# Editing a nanobody against Surface antigen

Target, Surface antigen: MTNPNLTNTNNQTSRVNIDPNDHWRSSYATRPYYQEASLDTPDLDYDRDFSKAYELGSRARAEHDRNTQFEDVEGNLKESWEELKAESRLKWEQAKQAIKDAWDRI

Starting nanobody binder, numbered sequentially along the chain: QVQLQESGGGLVQAGGSLRLSCAASGRTSTIRKVAWFRQTPGKEREFVAAIILRYGITLYADSVKGRLTISRGNAKNTVSLQMNVLKPDDTAVYYCAAKTRESGDRYAYWGQGTQVTVSS

Predicted structure:
Amino acid sequence: MTNPNLTNTNNQTSRVNIDPNDHWRSSYATRPYYQEASLDTPDLDYDRDFSKAYELGSRARAEHDRNTQFEDVEGNLKESWEELKAESRLKWEQAKQAIKDAWDRI
Amino acid sequence: QVQLQESGGGLVQAGGSLRLSCAASGRTSTIRKVAWFRQTPGKEREFVAAIILRYGITLYADSVKGRLTISRGNAKNTVSLQMNVLKPDDTAVYYCAAKTRESGDRYAYWGQGTQVTVSS
């Protein structure tokens, strides 16, 4: 039997594949911080502005045990956001809420 | 104080795959972000992909999304670039580069590069 040749499995064969975009792409516009951010930026886009915030929150949750509070890692998340935000137009306080949403969901 | 070494380059037919590796040595605990860049003769270096090592978040240039995947490697202090469905336009020298806590916003450390050649 041939090996899978082009799958996107990570380096570890048993790792959970985490893709928060399946959930948040359909629901992000329902969140209070979306409305608030829309006042600053009328043409918000999921892929440009939000997707990396949700990915960051989900991955951070997965790396910490259930006893770790969001406030314990908020500084680390802010530093990571500054490296990752690229084209996002969210201010930190707006991005933080999206990050926390994803952190809380897992 | 950080050294980077690329490996895995070579010649491959269009549609094929290669896996590049970037091995870091020295003060590796200070590394915050690793990126791949590529350069063809006569052009500026082009960003390809990056991984932010805290939490493993990845970034990609639009030209490579869906075909190239950056990840932490299996070996300690390595980062990999899996390159699938390669096109002749992907032919370039590929460099890995690193930002550390001390380097601020710049990529202070660079490997020597590895050649990837995609034949049509």

All structures and outcomes here are computed predictions rather than measurements, and real binding may differ.

## Step 1: G56T

Q: What happens when the binder's Gly56, in CDR2, becomes threonine?

A: G56T performs about level with the starting design in silico and is not kept. Glycine only grazes the target's Arg59 and Glu63. Threonine makes a backbone hydrogen bond to that arginine, but the binder's framework Arg72 loses its salt bridge to Glu63. The gain and loss may cancel.

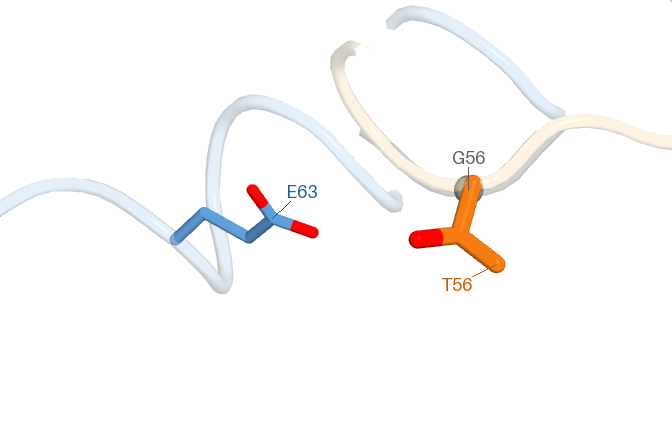
G56T beside the target's Glu63, with the old side chain gray, the new one orange and target residues blue. Dashes in these pictures mark polar contacts in a single prediction; only those that persist from model to model count as bonds in the text.

## Step 2: Y55F

Q: How does phenylalanine fare in place of the binder's Tyr55 in CDR2?

A: Y55F underperforms the starting design in silico by a wide margin. Tyrosine lies against the target's Leu56, Ala60, Glu63, His64 and Leu77, and hydrogen-bonds to His64. Phenylalanine lacks only the hydroxyl, yet the model cannot place the variant reliably, suggesting that this group helps anchor the ring.

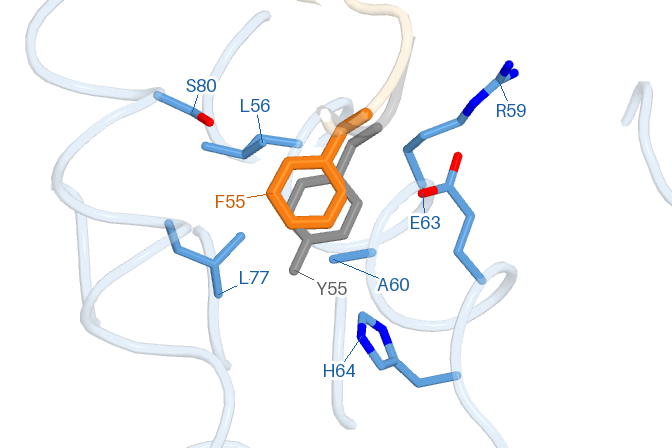
Y55F among the target's Leu56, Ala60, Glu63, His64 and Leu77.

## Step 3: Y55F+L59A

Q: What if phenylalanine at binder position 55 is paired with alanine at 59?

A: In silico, Y55F+L59A also underperforms heavily, with no dependable pose. The binder's Leu59, in CDR2, rests on the target's Lys52 and Leu84, which alanine would struggle to reach. Y55F alone already causes a large drop, so the alanine's effect is unknown.

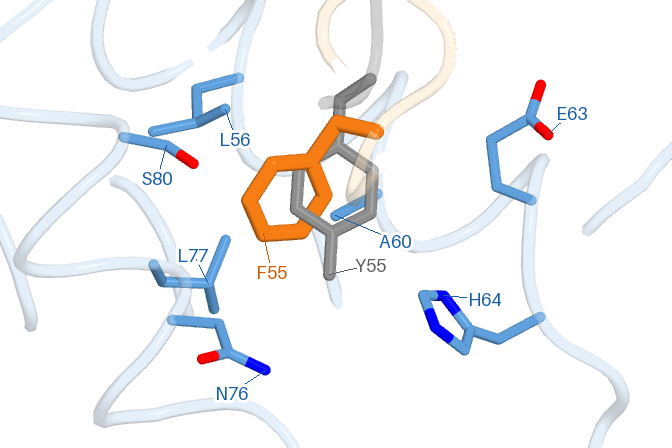
The Y55F edit with the target's Leu56, Glu63, His64 and Leu77.

## Step 4: I57V

Q: What does shortening the binder's Ile57 in CDR2 do?

A: I57V outperforms the starting design in silico and becomes the current lead. Isoleucine touches the target's Glu55, Leu56, Arg59 and Leu84. Valine, one carbon smaller, gives up Arg59 and keeps the rest. It may fit more easily, though the contacts alone do not explain the gain.

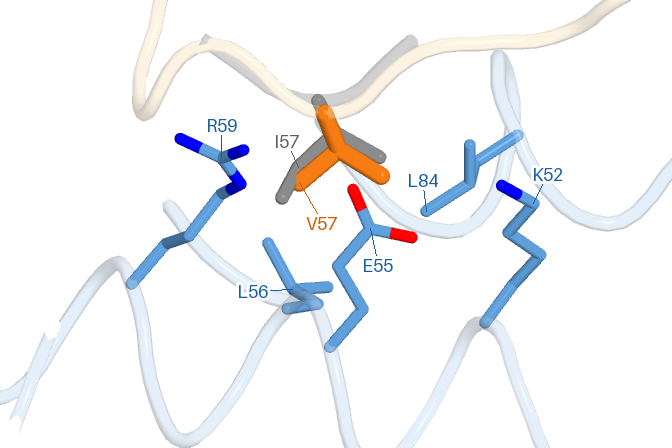
I57V near the target's Glu55, Leu56, Arg59 and Leu84.

## Step 5: G56V+R101K

Q: How does the binder respond to valine at 56 and lysine at 101?

A: G56V+R101K greatly underperforms the current lead in silico. The binder's Gly56 only brushes the target's Arg59, and Arg101 in CDR3 has no consistent partner. The variant's placement is uncertain. Branched valine could strain a loop shaped around glycine, but threonine was tolerated there and neither edit is isolated.

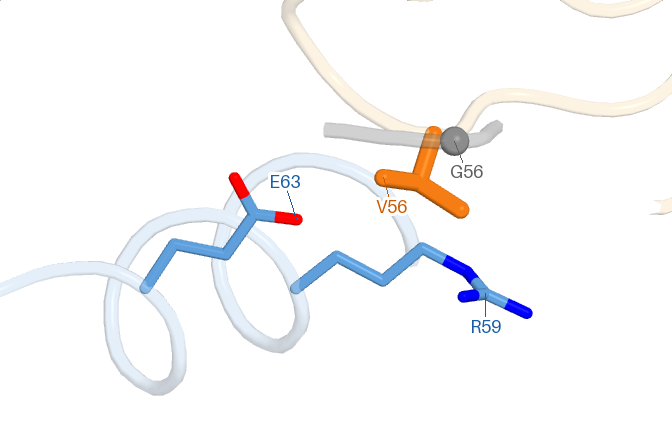
G56V overlaid on the earlier design's pose, near the target's Arg59 and Glu63.

## Step 6: I52Y+Y55M

Q: What follows when CDR2 takes tyrosine at 52 and methionine at 55?

A: With I52Y+Y55M, the binder underperforms sharply in silico and finds no convincing pose. Its Ile52 sits against the target's Ser80, Glu83 and Leu84, where tyrosine may be too bulky. Methionine lacks both the ring of the binder's Tyr55 and the hydroxyl suited to the target's His64. Either edit could be responsible.

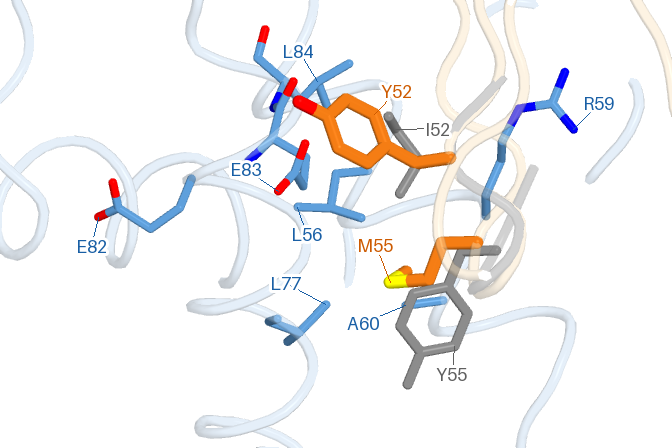
I52Y+Y55M overlaid on the earlier design's pose, with the target's Leu56, Leu77, Glu83 and Leu84.

## Step 7: V34I+V57M

Q: What comes of lengthening the binder's Val34 and Val57?

A: V34I+V57M outperforms the current lead in silico and replaces it. Flexible Met57 keeps valine's contacts with the target's Glu55, Leu56 and Leu84 and also reaches Lys52, whose long carbon stem suits nonpolar packing. Binder position 34, in CDR1, makes no lasting target contact before or after. The added reach is a plausible explanation, but Ile34 could help indirectly.

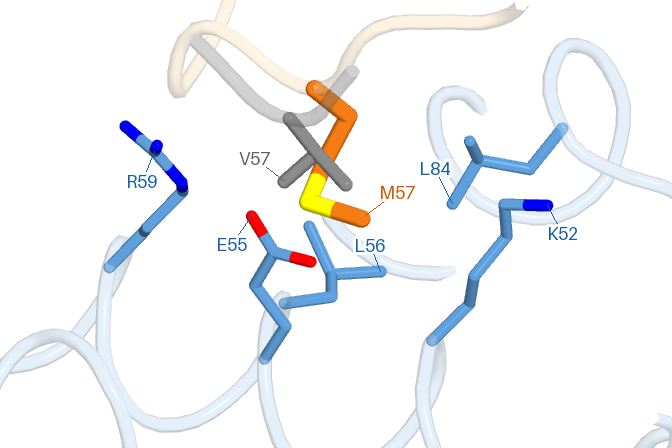
V57M with the target's Lys52, Glu55, Leu56 and Leu84.

## Step 8: R32Y+Y55D

Q: How do tyrosine at binder position 32 and aspartate at 55 compare with the current lead?

A: R32Y+Y55D underperforms badly in silico, and no reliable complex emerges. Tyrosine cannot reproduce the salt bridge from Arg32, in CDR1, to the target's Glu83. Aspartate would replace the binder's Tyr55 ring with a negative charge near the target's Leu56, Leu77 and Glu63. Both changes look costly, though their shares cannot be separated.

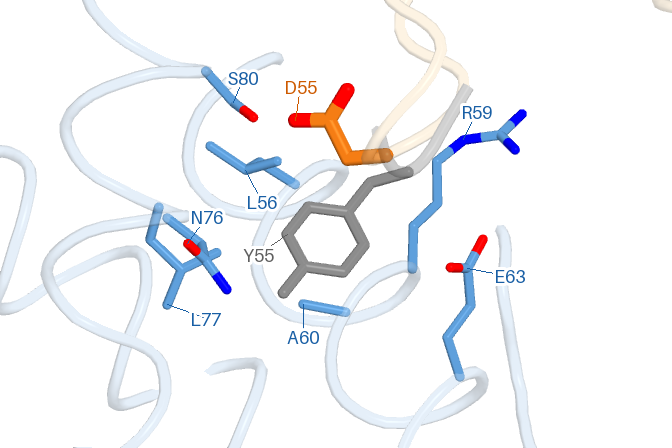
Y55D overlaid on the earlier design's pose, near the target's Leu56, Glu63 and Leu77.

## Step 9: L59W

Q: What does tryptophan do in place of the binder's Leu59?

A: L59W underperforms the current lead in silico by a long way. Leucine nestles against the target's Leu84, whereas tryptophan only skims Lys52 and Leu84. The binder's Lys99, in CDR3, also loses its salt bridge to the target's Glu83. The large, rigid ring probably fits poorly and disturbs contacts beyond its own.

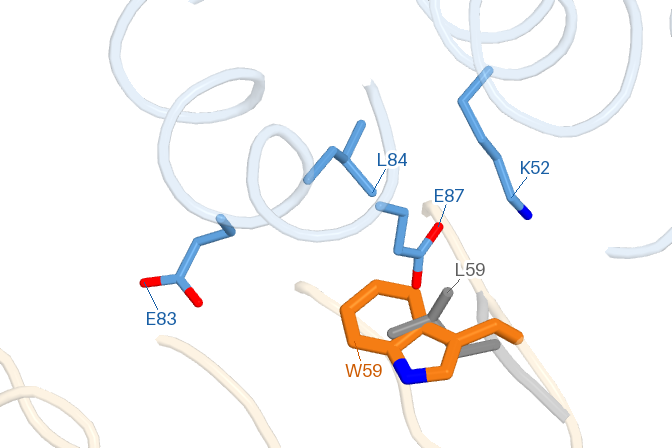
L59W with the old binder overlaid on the new pose, near the target's Lys52, Glu83 and Leu84.

## Step 10: R54K+Y55L

Q: What happens with lysine and leucine at neighboring CDR2 positions 54 and 55?

A: R54K+Y55L severely underperforms in silico, leaving the pose unresolved. The binder's Arg54 lies against the target's Asn76, and lysine preserves its charge and much of its length. Leucine remains hydrophobic but cannot hydrogen-bond to the target's His64. Given Step 2, losing tyrosine is the likelier cause.

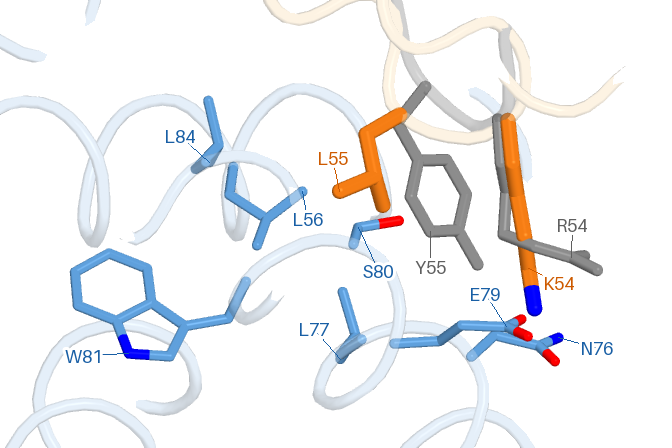
R54K+Y55L overlaid on the earlier design's pose, with the target's Leu56, Asn76, Leu77 and Glu79.

## Step 11: Y55N+K99Y

Q: How does the binder fare with asparagine at 55 and tyrosine at 99?

A: Y55N+K99Y underperforms steeply in silico and cannot be positioned with confidence. Asparagine can form hydrogen bonds, but is probably too short to span the target's Leu56, Leu77 and His64 as tyrosine does. K99Y also removes the charge that pairs with the target's Glu83, at a cost that is not isolated here.

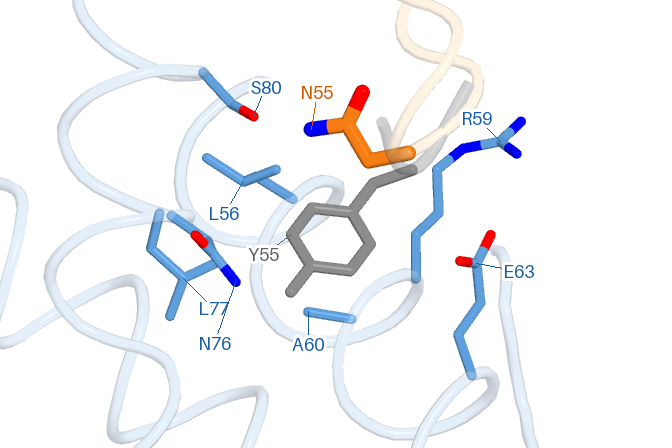
Y55N overlaid on the earlier design's pose, among the target's Leu56, Ala60, Glu63 and Leu77.

## Step 12: Y55G+K99R

Q: And with glycine at 55 and arginine at 99?

A: In silico, Y55G+K99R underperforms by a large margin, again without a trustworthy pose. Arginine could in principle preserve the salt bridge to the target's Glu83. Glycine removes all the side-chain packing and hydrogen bonding of the binder's Tyr55, making it the stronger suspect.

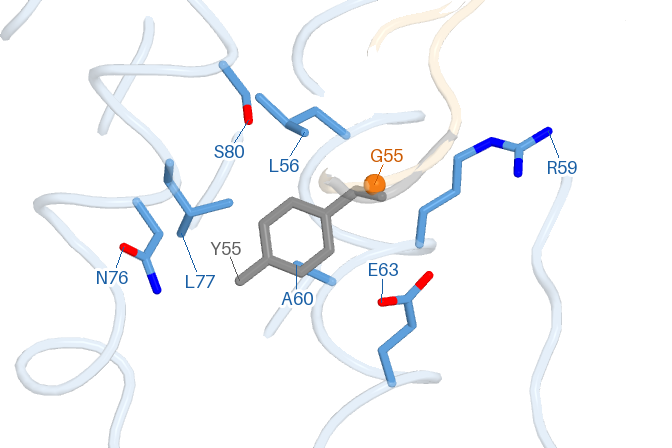
Y55G overlaid on the earlier design's pose, with the target's Leu56, Ala60, Glu63 and Leu77.

## Step 13: R54Q

Q: What is the effect of removing the charge from the binder's Arg54?

A: R54Q roughly matches the current lead in silico and is not carried forward. Glutamine leans on the target's Asn76 as arginine does, so the charge appears dispensable. Elsewhere, the binder's Leu59 gains contact with the target's Lys52, while the binder's Asp62 comes close to the target's like-charged Glu87. These small shifts may offset each other.

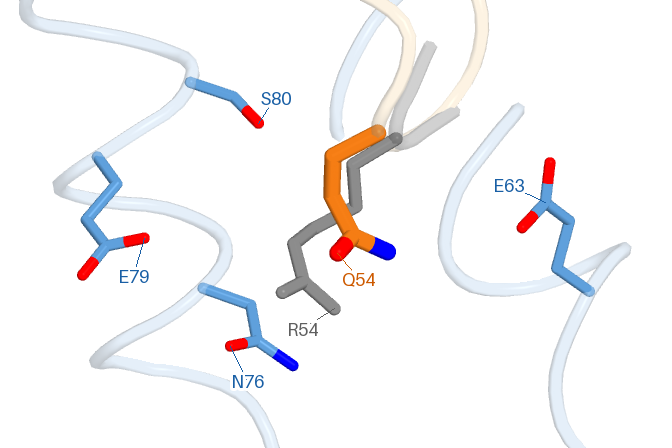
R54Q near the target's Asn76, Glu79 and Ser80.

## Step 14: I52V+K99W

Q: What results from valine at binder position 52 together with tryptophan at 99?

A: I52V+K99W outperforms the current lead in silico and takes its place. The pose shifts, and Val52 adds the target's Ser80 to isoleucine's contacts with Glu83 and Leu84. Trp99 packs against that glutamate in place of lysine's salt bridge.

The binder's Arg32 gains a salt bridge to the target's Glu79 and packing against Glu83. Meanwhile, the binder's Lys33 loses its salt bridge to Glu83, and its Leu59 leaves the target's Leu84. A closer fit may outweigh the lost charge pairs, but neither edit can take sole credit.

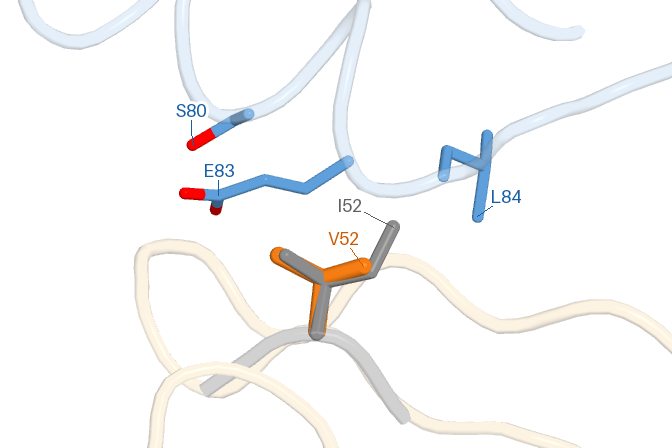
I52V with the old binder overlaid on the new pose, beside the target's Ser80, Glu83 and Leu84.

## Step 15: Y55F

Q: How does phenylalanine at binder position 55 fare in the shifted pose?

A: Y55F greatly underperforms the current lead in silico. This time a pose is predicted, though it moves. The ring keeps the target's Leu56, Ala60, Glu63, Asn76 and Leu77 and adds Ser80, but loses both packing and hydrogen bonding to His64. A new salt bridge from the binder's Arg54 to the target's Glu63 does not compensate. Hydrophobic packing alone appears insufficient here.

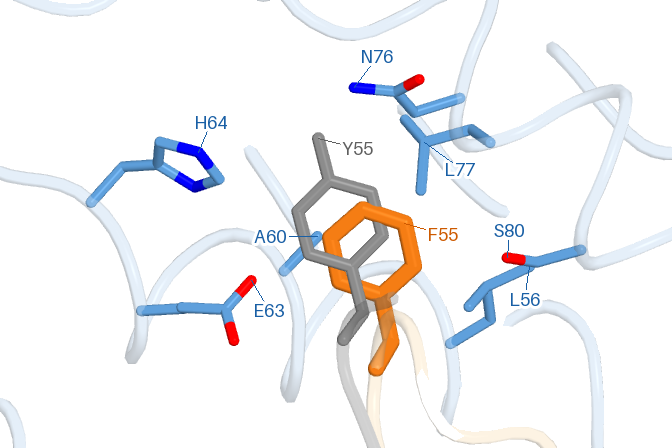
Y55F with the target's Leu56, Glu63, His64, Asn76, Leu77 and Ser80.

## Step 16: R101K

Q: What happens when the binder's Arg101 alone becomes lysine?

A: R101K performs on a par with the current lead in silico, so arginine stays. In this background, Arg101 forms a salt bridge to the target's Glu79, and lysine retains it despite a shift in pose. Either positive side chain seems adequate. That hints at G56V as the problem in Step 5, although the background differed.

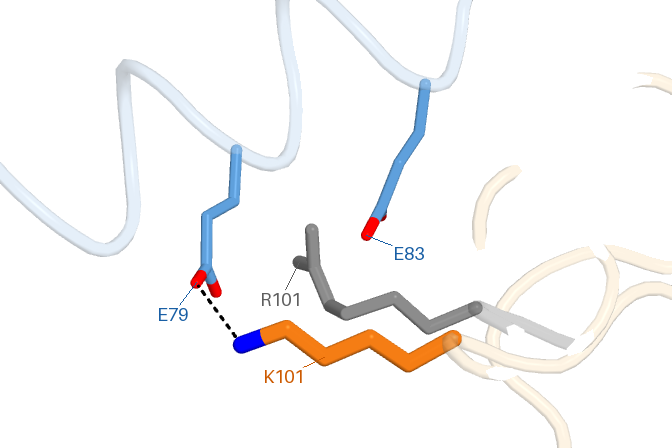
R101K near the target's Glu79 and Glu83.

## Step 17: G56L+T58W

Q: What do leucine at 56 and tryptophan at 58 do to CDR2?

A: G56L+T58W underperforms substantially in silico. Leucine, like glycine, hardly meets the target's Arg59. Tryptophan keeps threonine's backbone hydrogen bond to the target's Lys52 and adds contact with Asn5.

As the pose shifts, the binder's Arg54 gains polar contacts with the target's Asn76 and Glu79, and the binder's Leu59 reaches Lys52. However, Val52 slips off the target's Ser80, and Tyr55 stops packing against the target's His64 and Asn76. The added bulk may unseat the loop's central contacts.

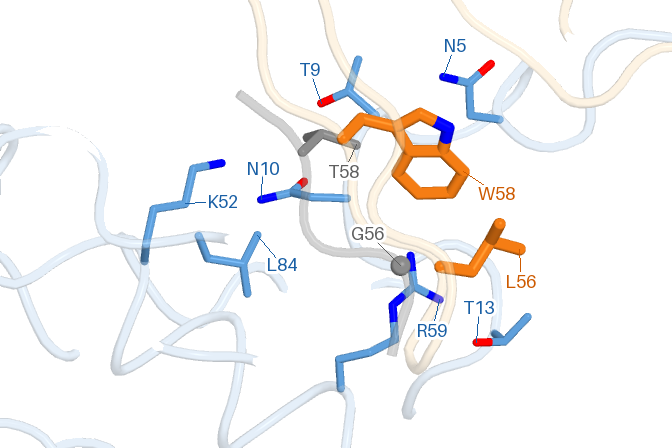
G56L+T58W with the target's Asn5, Lys52, Arg59 and Leu84.

## Step 18: V52Y+L59Y

Q: How does the binder perform with tyrosines at both 52 and 59?

A: V52Y+L59Y underperforms the current lead in silico by a wide margin. The binder's Tyr52 keeps valine's packing on the target's Glu83 and Leu84, loses Ser80 and hydrogen-bonds to the Glu83 backbone. Tyr59 trades leucine's contact with the target's Ala86 for Lys52 and Leu84, hydrogen-bonding to the latter's backbone.

The binder's Arg54 and Arg72 gain salt bridges to the target's Glu79 and Glu63, respectively. Yet the binder's Tyr55 again loses packing against His64 and Asn76, which may matter more than the new polar contacts.

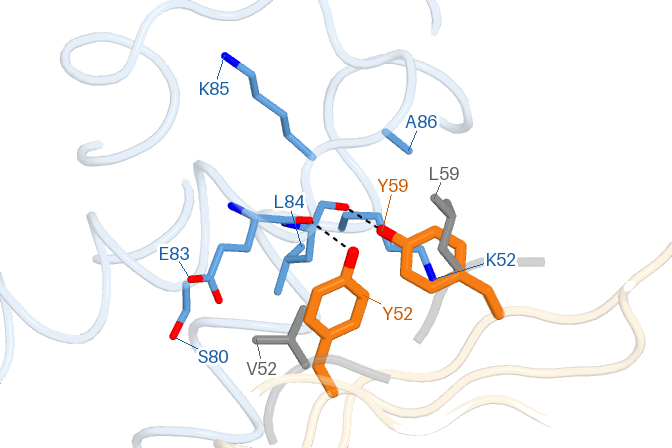
V52Y+L59Y with the target's Lys52, Ser80, Glu83, Leu84 and Ala86.

## What this target wants from a binder

The best design comes from Step 14 and carries V34I+I52V+I57M+K99W. It far outperforms the starting design in silico, with a confidently predicted interface.

Final sequence: QVQLQESGGGLVQAGGSLRLSCAASGRTSTIRKIAWFRQTPGKEREFVAAIVLRYGMTLYADSVKGRLTISRGNAKNTVSLQMNVLKPDDTAVYYCAAWTRESGDRYAYWGQGTQVTVSS

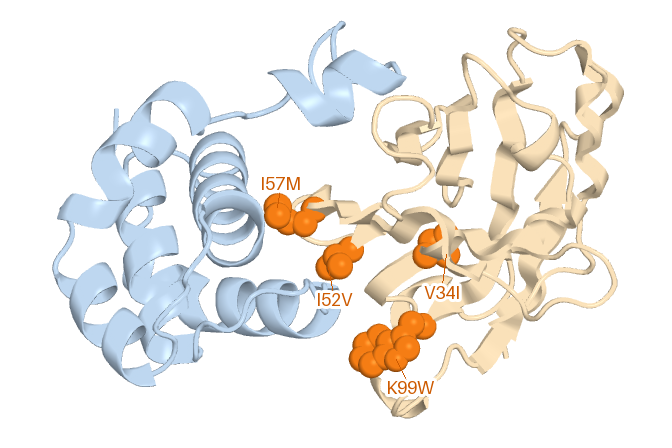
The whole final complex, with the target pale blue, the binder pale orange and side chains that differ from the start as orange spheres.

The predictions favor an interface carried by CDR2 against a largely helical target surface. Above all, they favor tyrosine at binder position 55, with its ring against the target's Leu56, Ala60 and Leu77 and a hydrogen bond to His64. Around it they favor moderate nonpolar side chains: compact Val52 against the target's Ser80, Glu83 and Leu84, and flexible Met57 reaching the target's Lys52, Glu55, Leu56, Arg59 and Leu84. The binder's Thr58 adds a backbone hydrogen bond to that lysine.

The target's acidic Glu79 and Glu83 are met by CDR1 and CDR3. The binder's Arg32 pairs with both, arginine or lysine at 101 pairs with Glu79, and Lys33 and Trp99 pack against Glu83, with Lys33 also hydrogen-bonding to its backbone. Binder position 54 tolerates arginine or glutamine, and 56 glycine or threonine.

The predictions disfavor replacing the binder's Tyr55, even with phenylalanine, and putting tryptophan at 59. Added bulk at 52, 56 or 58 also looks risky, though that evidence comes from paired edits. Extra salt bridges and hydrogen bonds are not predicted to make up for loosening the tyrosine's fit.